Scientist: The target is a hemerythrin-like domain-containing protein from Desulfovibrionales, possibly just one domain of it. The site is a mostly helical surface with aromatic, polar and charged side chains. Our binder is a nanobody, numbered sequentially along its chain rather than by an antibody scheme.

The target sequence is: MRMAYLDWDERMGIGHEVIDAQHRQLVVLINDLAEAAERGAERRELGQLIRAFCDYSSEHFSTEQGLMDSRDYPEYFQQVDGHEECSTQALDFYREYINGRDVSLRDFLVFVATWFQEHTMRVDQTLRKYLKKKAASAPATP

The starting nanobody is: QVQLVESGGGLVQVGGSLRLSCVVSGSISDLLRIGWYRQAPGKRREMVADIIGESWIRYAGSVKGRFTISRDNAKKTSYLQMNNVKPEDTGVYYCRLLISDSYWGQGTQVTVSS

Predicted complex (target, then binder):
Amino acid sequence: MRMAYLDWDERMGIGHEVIDAQHRQLVVLINDLAEAAERGAERRELGQLIRAFCDYSSEHFSTEQGLMDSRDYPEYFQQVDGHEECSTQALDFYREYINGRDVSLRDFLVFVATWFQEHTMRVDQTLRKYLKKKAASAPATP
Amino acid sequence: QVQLVESGGGLVQVGGSLRLSCVVSGSISDLLRIGWYRQAPGKRREMVADIIGESWIRYAGSVKGRFTISRDNAKKTSYLQMNNVKPEDTGVYYCRLLISDSYWGQGTQVTVSS
């Protein structure tokens, strides 16, 4: 059974060094989970990879949210809601998985891969525009 | 080139039922993630339901228990069965295919009359 893999696409970046590095790492984590699933890795290894995705995406969302000001970023609440959806779905899947429930790792991989593509190629492009506008309106400082 | 064509929209009375269809054509092997969205007059487009992978189905809270999404992979078709419709279900319904890129249909109008 063939699992989906992600290739880095320039549209996944926003031109912010930290965020783009985190996006690349999320691609690595999703692909690591897909590869491990394809080769039939043990549940312990798969569970650790699912947990690694949950932990890293949470860190990434905190970093992105730290770049936003709710008072002047029009898409603030939509983007936070999207982050919470991904985090909730991933953690719920992880909990079901480590408790031995019969849940579909393939469906989870479809979810995180398609979520990541939508998040980076569409949603984060509004953050890119906001950060560019914010930088243009700030005086140069050391 | 991938195309999505919705059909089955129209006028339906409050409490009635309607079934929407979305036929996917073009060079595509799987409907890995297909869903239905709607846009009411003056509102943003919102998710109604989707099927993720083989068996993961989600619904917006406003339609849960009333609408049913399904998929026939052999026919490359998704269906949205709308039961017990309400005036707030009025809008243009779009199907969407999410794979390496996002594809939308042109939409089908659903109008709920009292």

Colleague: All the structures and binding effects here are computed, not measured. Each candidate is compared with the incumbent, the best design so far.

Scientist: What does G53S do in the nanobody's CDR2?

Colleague: It is predicted to bind far more weakly. Gly53 only grazes the target's Asp107 and Val110, yet serine leaves no reliable pose. Glycine may be needed for its small size or unusual backbone freedom.

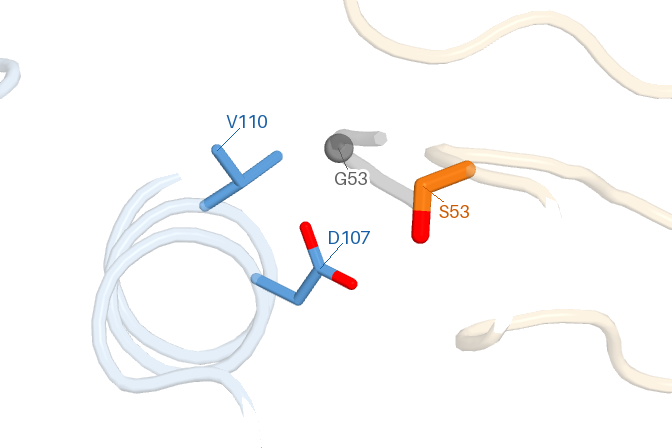
G53S near target Asp107 and Val110, with the old side chain gray, the new one orange and target residues blue. The close-ups each come from a single predicted structure, whose polar contacts are dashed; the description keeps to bonds found in a majority of the models.

Scientist: And I52R, next door?

Colleague: That ranks far worse. Ile52 rests against the target's Val110 and Phe111, and with arginine the complex cannot be modelled confidently. A long, charged side chain probably suits that hydrophobic patch poorly.

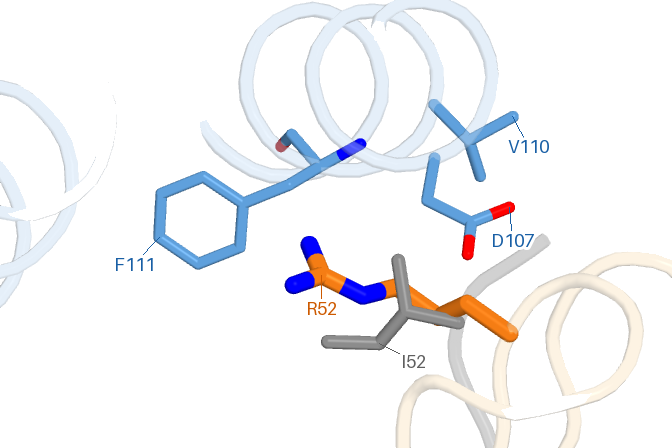
I52R with target Asp107, Val110 and Phe111.

Scientist: What about L98G with D101S, in CDR3?

Colleague: The pair makes a much poorer predicted binder. Leu98 lies against target Thr114, and Asp101 forms a salt bridge with target Arg11. The replacements remove both the bulk and the charge, and no dependable pose emerges. Their effects cannot be separated.

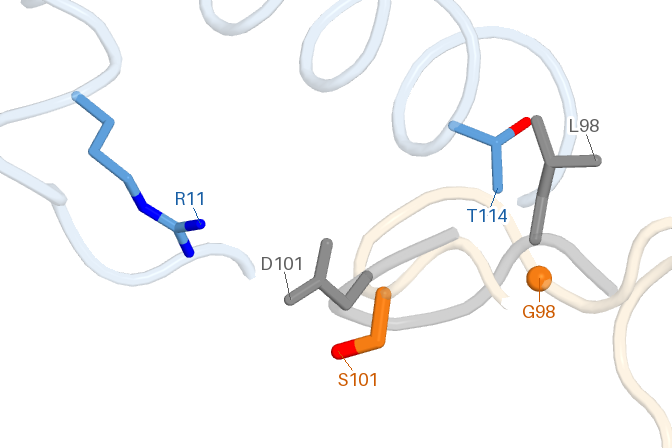
L98G and D101S with target Arg11 and Thr114.

Scientist: How does R33L fare in CDR1?

Colleague: It is predicted to impair binding. Arg33 touches and hydrogen-bonds to target Thr114, whereas leucine meets target Ile98 in a different pose. Leucine's side chain cannot make that hydrogen bond, which may help hold the original orientation.

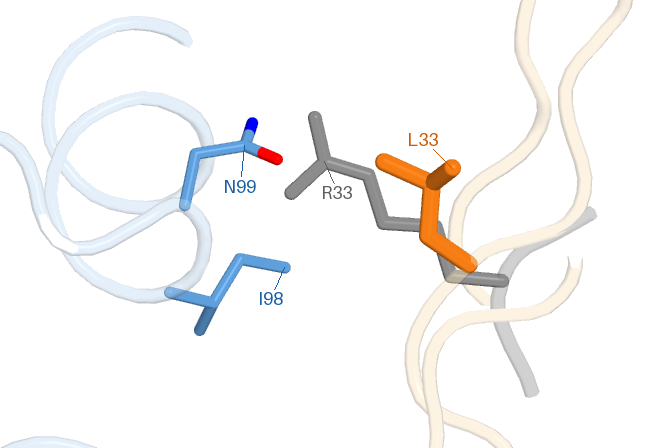
R33L with target Ile98 and Asn99, the old binder laid onto the new pose.

Scientist: What happens with R58Y and L98H together?

Colleague: This candidate is predicted to bind far more tightly, and it becomes the incumbent with both replacements. In CDR2, Arg58's salt bridge to target Glu85 gives way to a tyrosine that lies against Gln89 and Asp92 and hydrogen-bonds to Asp92. Position 98 trades leucine's contact with Thr114 for a histidine that touches and hydrogen-bonds to target Glu118.

Elsewhere, the nanobody's framework Tyr37 gains contact and a hydrogen bond with Glu85, and its Arg33 reaches Phe111. Asp101 leaves Arg11 and now pairs with target Arg122. This comparison alone cannot divide the credit.

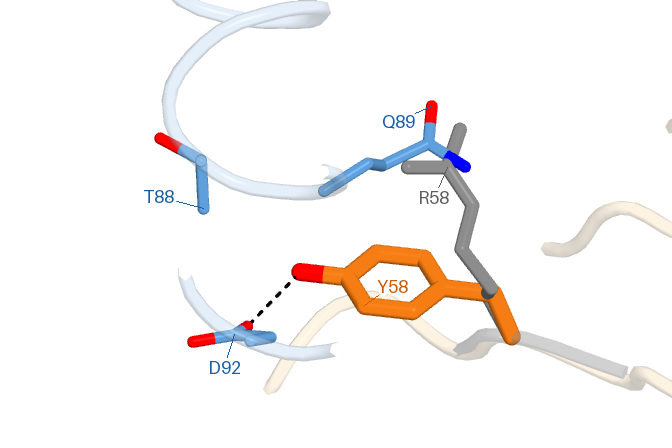
R58Y with target Thr88, Gln89 and Asp92, the old binder laid onto the new pose.

Scientist: On that background, what does G53E do?

Colleague: It ranks far worse, with no trustworthy pose replacing glycine's light contact with Asp107 and Val110. Glutamate could repel the target's Asp107, but neutral serine fares badly too, so crowding or backbone strain is the likelier shared cause.

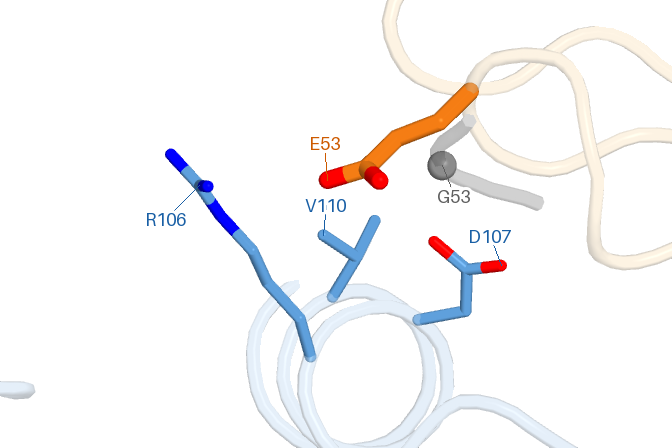
G53E with target Arg106, Asp107 and Val110.

Scientist: And R33E combined with G53M?

Colleague: Together they are predicted to impair binding severely, and the pose becomes uncertain. Glutamate reverses the charge of Arg33, which contacts the target's Phe111 and hydrogen-bonds to Thr114, while methionine adds bulk beside Asp107 and Val110. Either could be responsible, since both positions are sensitive individually.

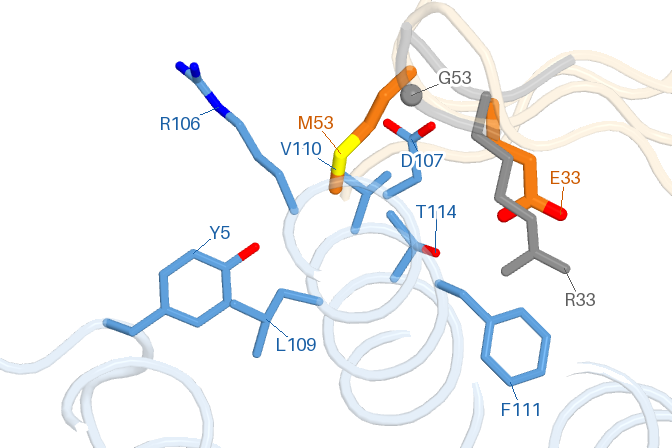
R33E and G53M with target residues including Asp107, Val110, Phe111 and Thr114.

Scientist: How about I52L with D101E?

Colleague: The result is a far poorer predicted binder, with no convincing pose. Both replacements keep their chemical class, but leucine branches differently from the isoleucine against Val110 and Phe111, and glutamate is longer than the aspartate paired with Arg122. Shape or reach may matter, though the pair does not show which.

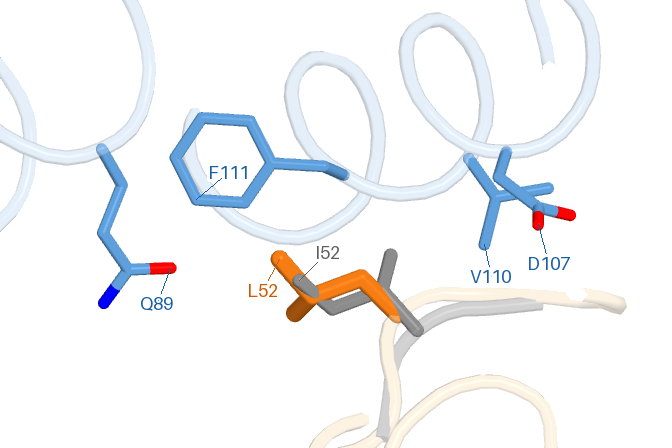
I52L with target Gln89, Asp107, Val110 and Phe111.

Scientist: What if Y58R restores the arginine while His98 stays?

Colleague: That ranks far worse. Arginine regains the salt bridge to Glu85 but gives up tyrosine's contacts with Gln89 and Asp92. The pose shifts and Asp101 returns to Arg11, while the nanobody's Tyr37 loses Glu85 and its Arg44 loses target Phe77.

This isolates Tyr58 as important in the incumbent. It seems to support a placement that engages the framework too, which is apparently worth more than arginine's salt bridge.

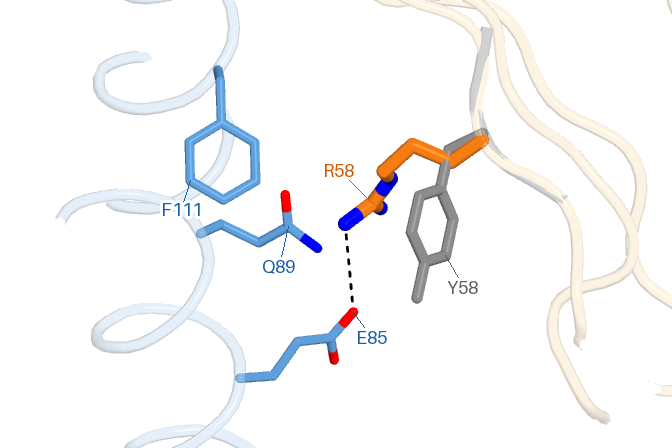
Y58R with target Glu85, Gln89 and Phe111, the old binder laid onto the new pose.

Scientist: And Y58R together with D101E?

Colleague: It is predicted to bind much more weakly. Arg58 again pairs with Glu85, Glu101 pairs with Arg11 instead of Arg122, and the same Tyr37 and Arg44 contacts disappear. Y58R alone produces this pattern, so little can be inferred about the glutamate.

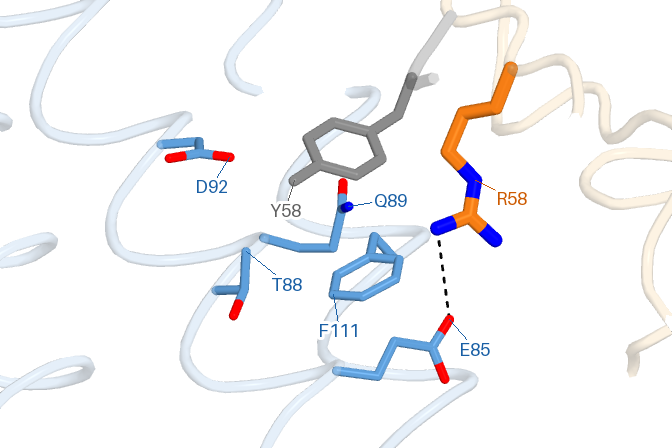
Y58R with target Glu85, Thr88, Gln89, Asp92 and Phe111.

Scientist: What does D50G do in CDR2?

Colleague: It is predicted to impair binding greatly. Asp50 only brushes target Gln89, and glycine makes no consistent contact. The losses spread to other nanobody residues: Tyr37 no longer rests on Glu85, Met47 leaves Gln89, and Tyr58 loses its hydrogen bond to Asp92. Asp50 may help organize its neighbours.

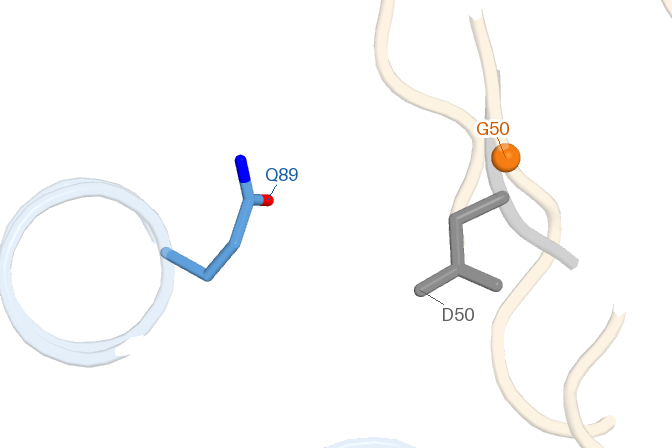
D50G with target Gln89.

Scientist: How does I52R do alongside S100N?

Colleague: The combination ranks far worse and yields no reliable pose. Ser100, in CDR3, sits at the fringe of the target's Gln117 and Glu118. Arginine in place of Ile52, against Val110 and Phe111, is already disruptive alone, so asparagine's effect remains unknown.

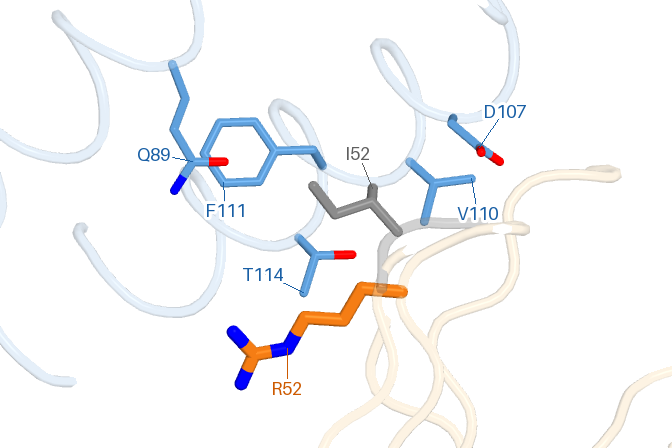
I52R with target Gln89, Asp107, Val110, Phe111 and Thr114.

Scientist: And lysine there, I52K?

Colleague: It is a much poorer predicted binder, again without a credible pose. Like arginine, lysine brings length and charge where isoleucine meets Val110 and Phe111. That patch appears to prefer a compact hydrophobic partner.

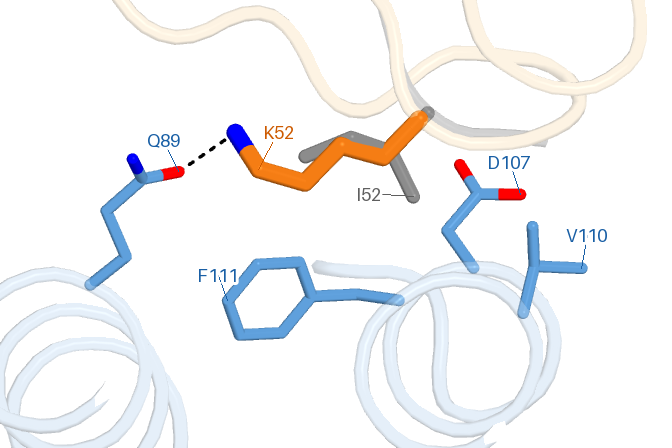
I52K with target Gln89, Asp107, Val110 and Phe111.

Scientist: What comes of Y58N?

Colleague: It is predicted to bind far more weakly. Asparagine only skims Gln89 and loses Asp92, and the nanobody's Met47 also leaves Gln89. With the arginine result, this suggests that polarity is not enough: tyrosine's ring supplies a broad surface and holds its hydroxyl at a suitable distance.

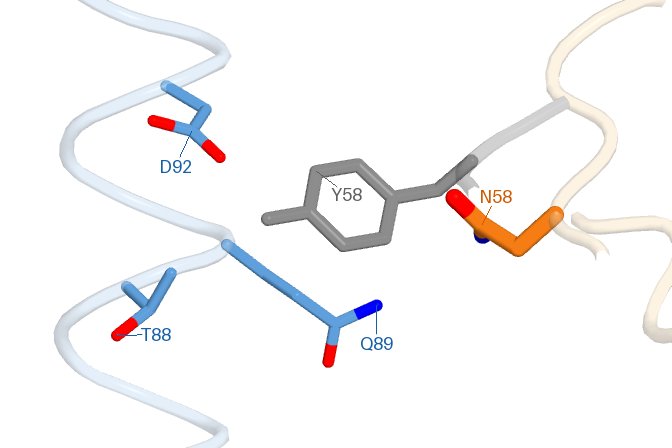
Y58N with target Thr88, Gln89 and Asp92.

Scientist: What about I52H with E54N?

Colleague: They rank far worse, and the complex cannot be placed with confidence. Histidine puts a polar ring where Ile52 meets Val110 and Phe111. Glu54, also in CDR2, hydrogen-bonds to target Asp107 through the backbone, which asparagine could in principle preserve. That makes position 52 the stronger suspect, though neither replacement is isolated.

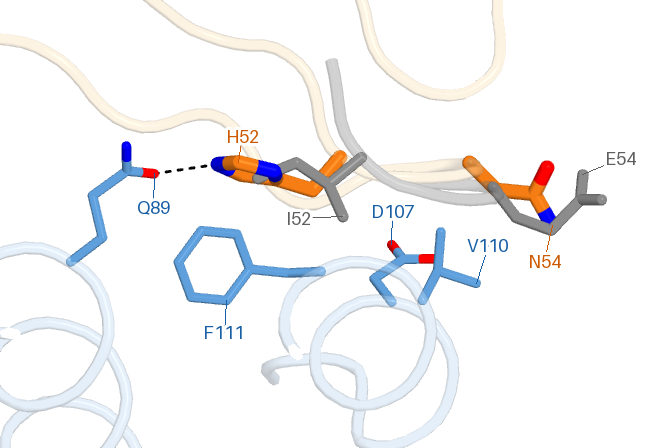
I52H and E54N with target Gln89, Asp107, Val110 and Phe111.

Scientist: How does S102G fare in CDR3?

Colleague: It is a poorer predicted binder. Ser102 hydrogen-bonds to target Glu118, while glycine only grazes Glu118 and Arg122. The loop finds new contacts, Ser100 with Arg11 and Asp101 with target Met121 and, through the backbone, Arg122. However, Tyr37 loses Glu85 and Met47 loses Gln89. The serine hydroxyl may steady the overall placement.

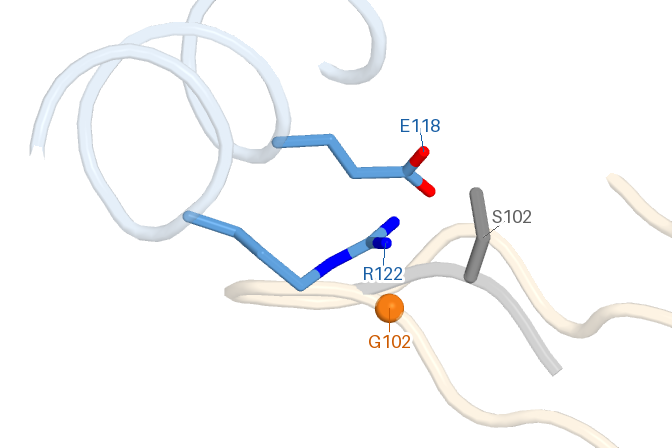
S102G with target Glu118 and Arg122.

Scientist: And S100H?

Colleague: It is predicted to improve binding and becomes the incumbent. Histidine, like serine, only brushes the target's Gln117 and Glu118, and the nanobody's Met47 loses its contact with Gln89. The contacts do not explain the gain.

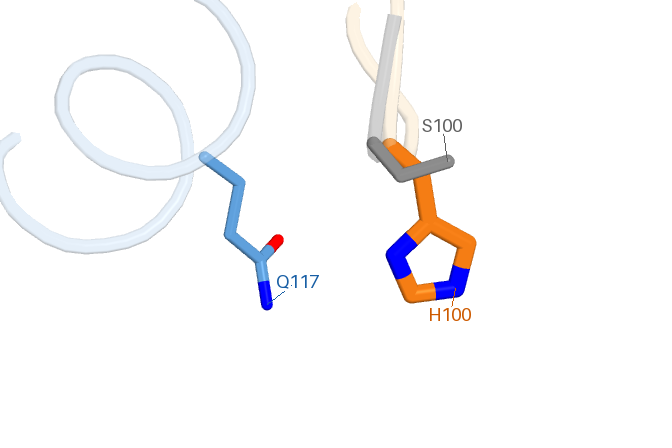
S100H with target Gln117.

Scientist: Which design is best overall?

Colleague: The one carrying R58Y, L98H and S100H. It ranks far better than the start, and its interface is confidently predicted.

Its sequence is: QVQLVESGGGLVQVGGSLRLSCVVSGSISDLLRIGWYRQAPGKRREMVADIIGESWIYYAGSVKGRFTISRDNAKKTSYLQMNNVKPEDTGVYYCRLHIHDSYWGQGTQVTVSS

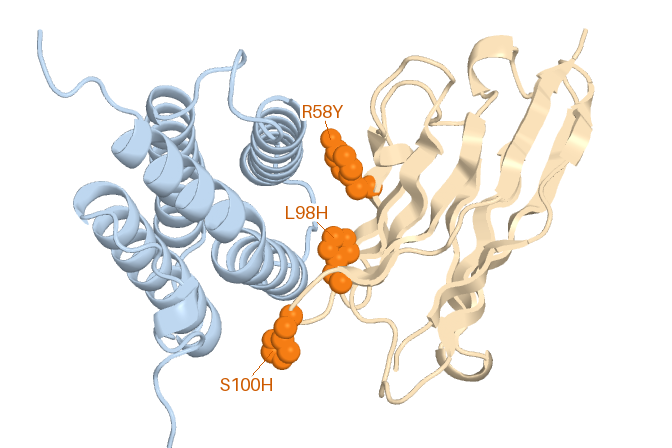
The final complex, with the target pale blue, the nanobody pale orange and side chains that differ from the start as orange spheres.

Scientist: So what does this target want from a binder?

Colleague: The predictions favor a hydrophobic centre with well-placed polar contacts around it. The target's Val110 and Phe111 take the compact Ile52, with glycine beside it at 53. The nanobody's Trp56, though never varied, spreads across Gln89, Phe93, Asp107, Phe108 and Phe111, and its residues 54 to 56 hydrogen-bond to Asp107. Arg33 supplies a hydrogen bond to Thr114.

On one side, the target's Gln89 and Asp92 favor tyrosine at 58, an aromatic ring with a hydrogen-bond donor. Asp50 bonds to Gln89 in the final model, while the framework's Tyr37 engages Glu85 and Arg44 engages Phe77 and Asp81. On the other side, CDR3 offers Ser102 and Arg96 to Glu118, and Asp101 to Arg122. His98 ends up against Thr114, its separate contribution unknown, and histidine is preferred to serine at 100.

The predictions argue against long, charged side chains at 52, adding a side chain at 53, leucine at 33, arginine or asparagine at 58, and glycine at 50 or 102. They also favor caution with residues that hardly touch the target, since these may be holding the rest of the interface in place.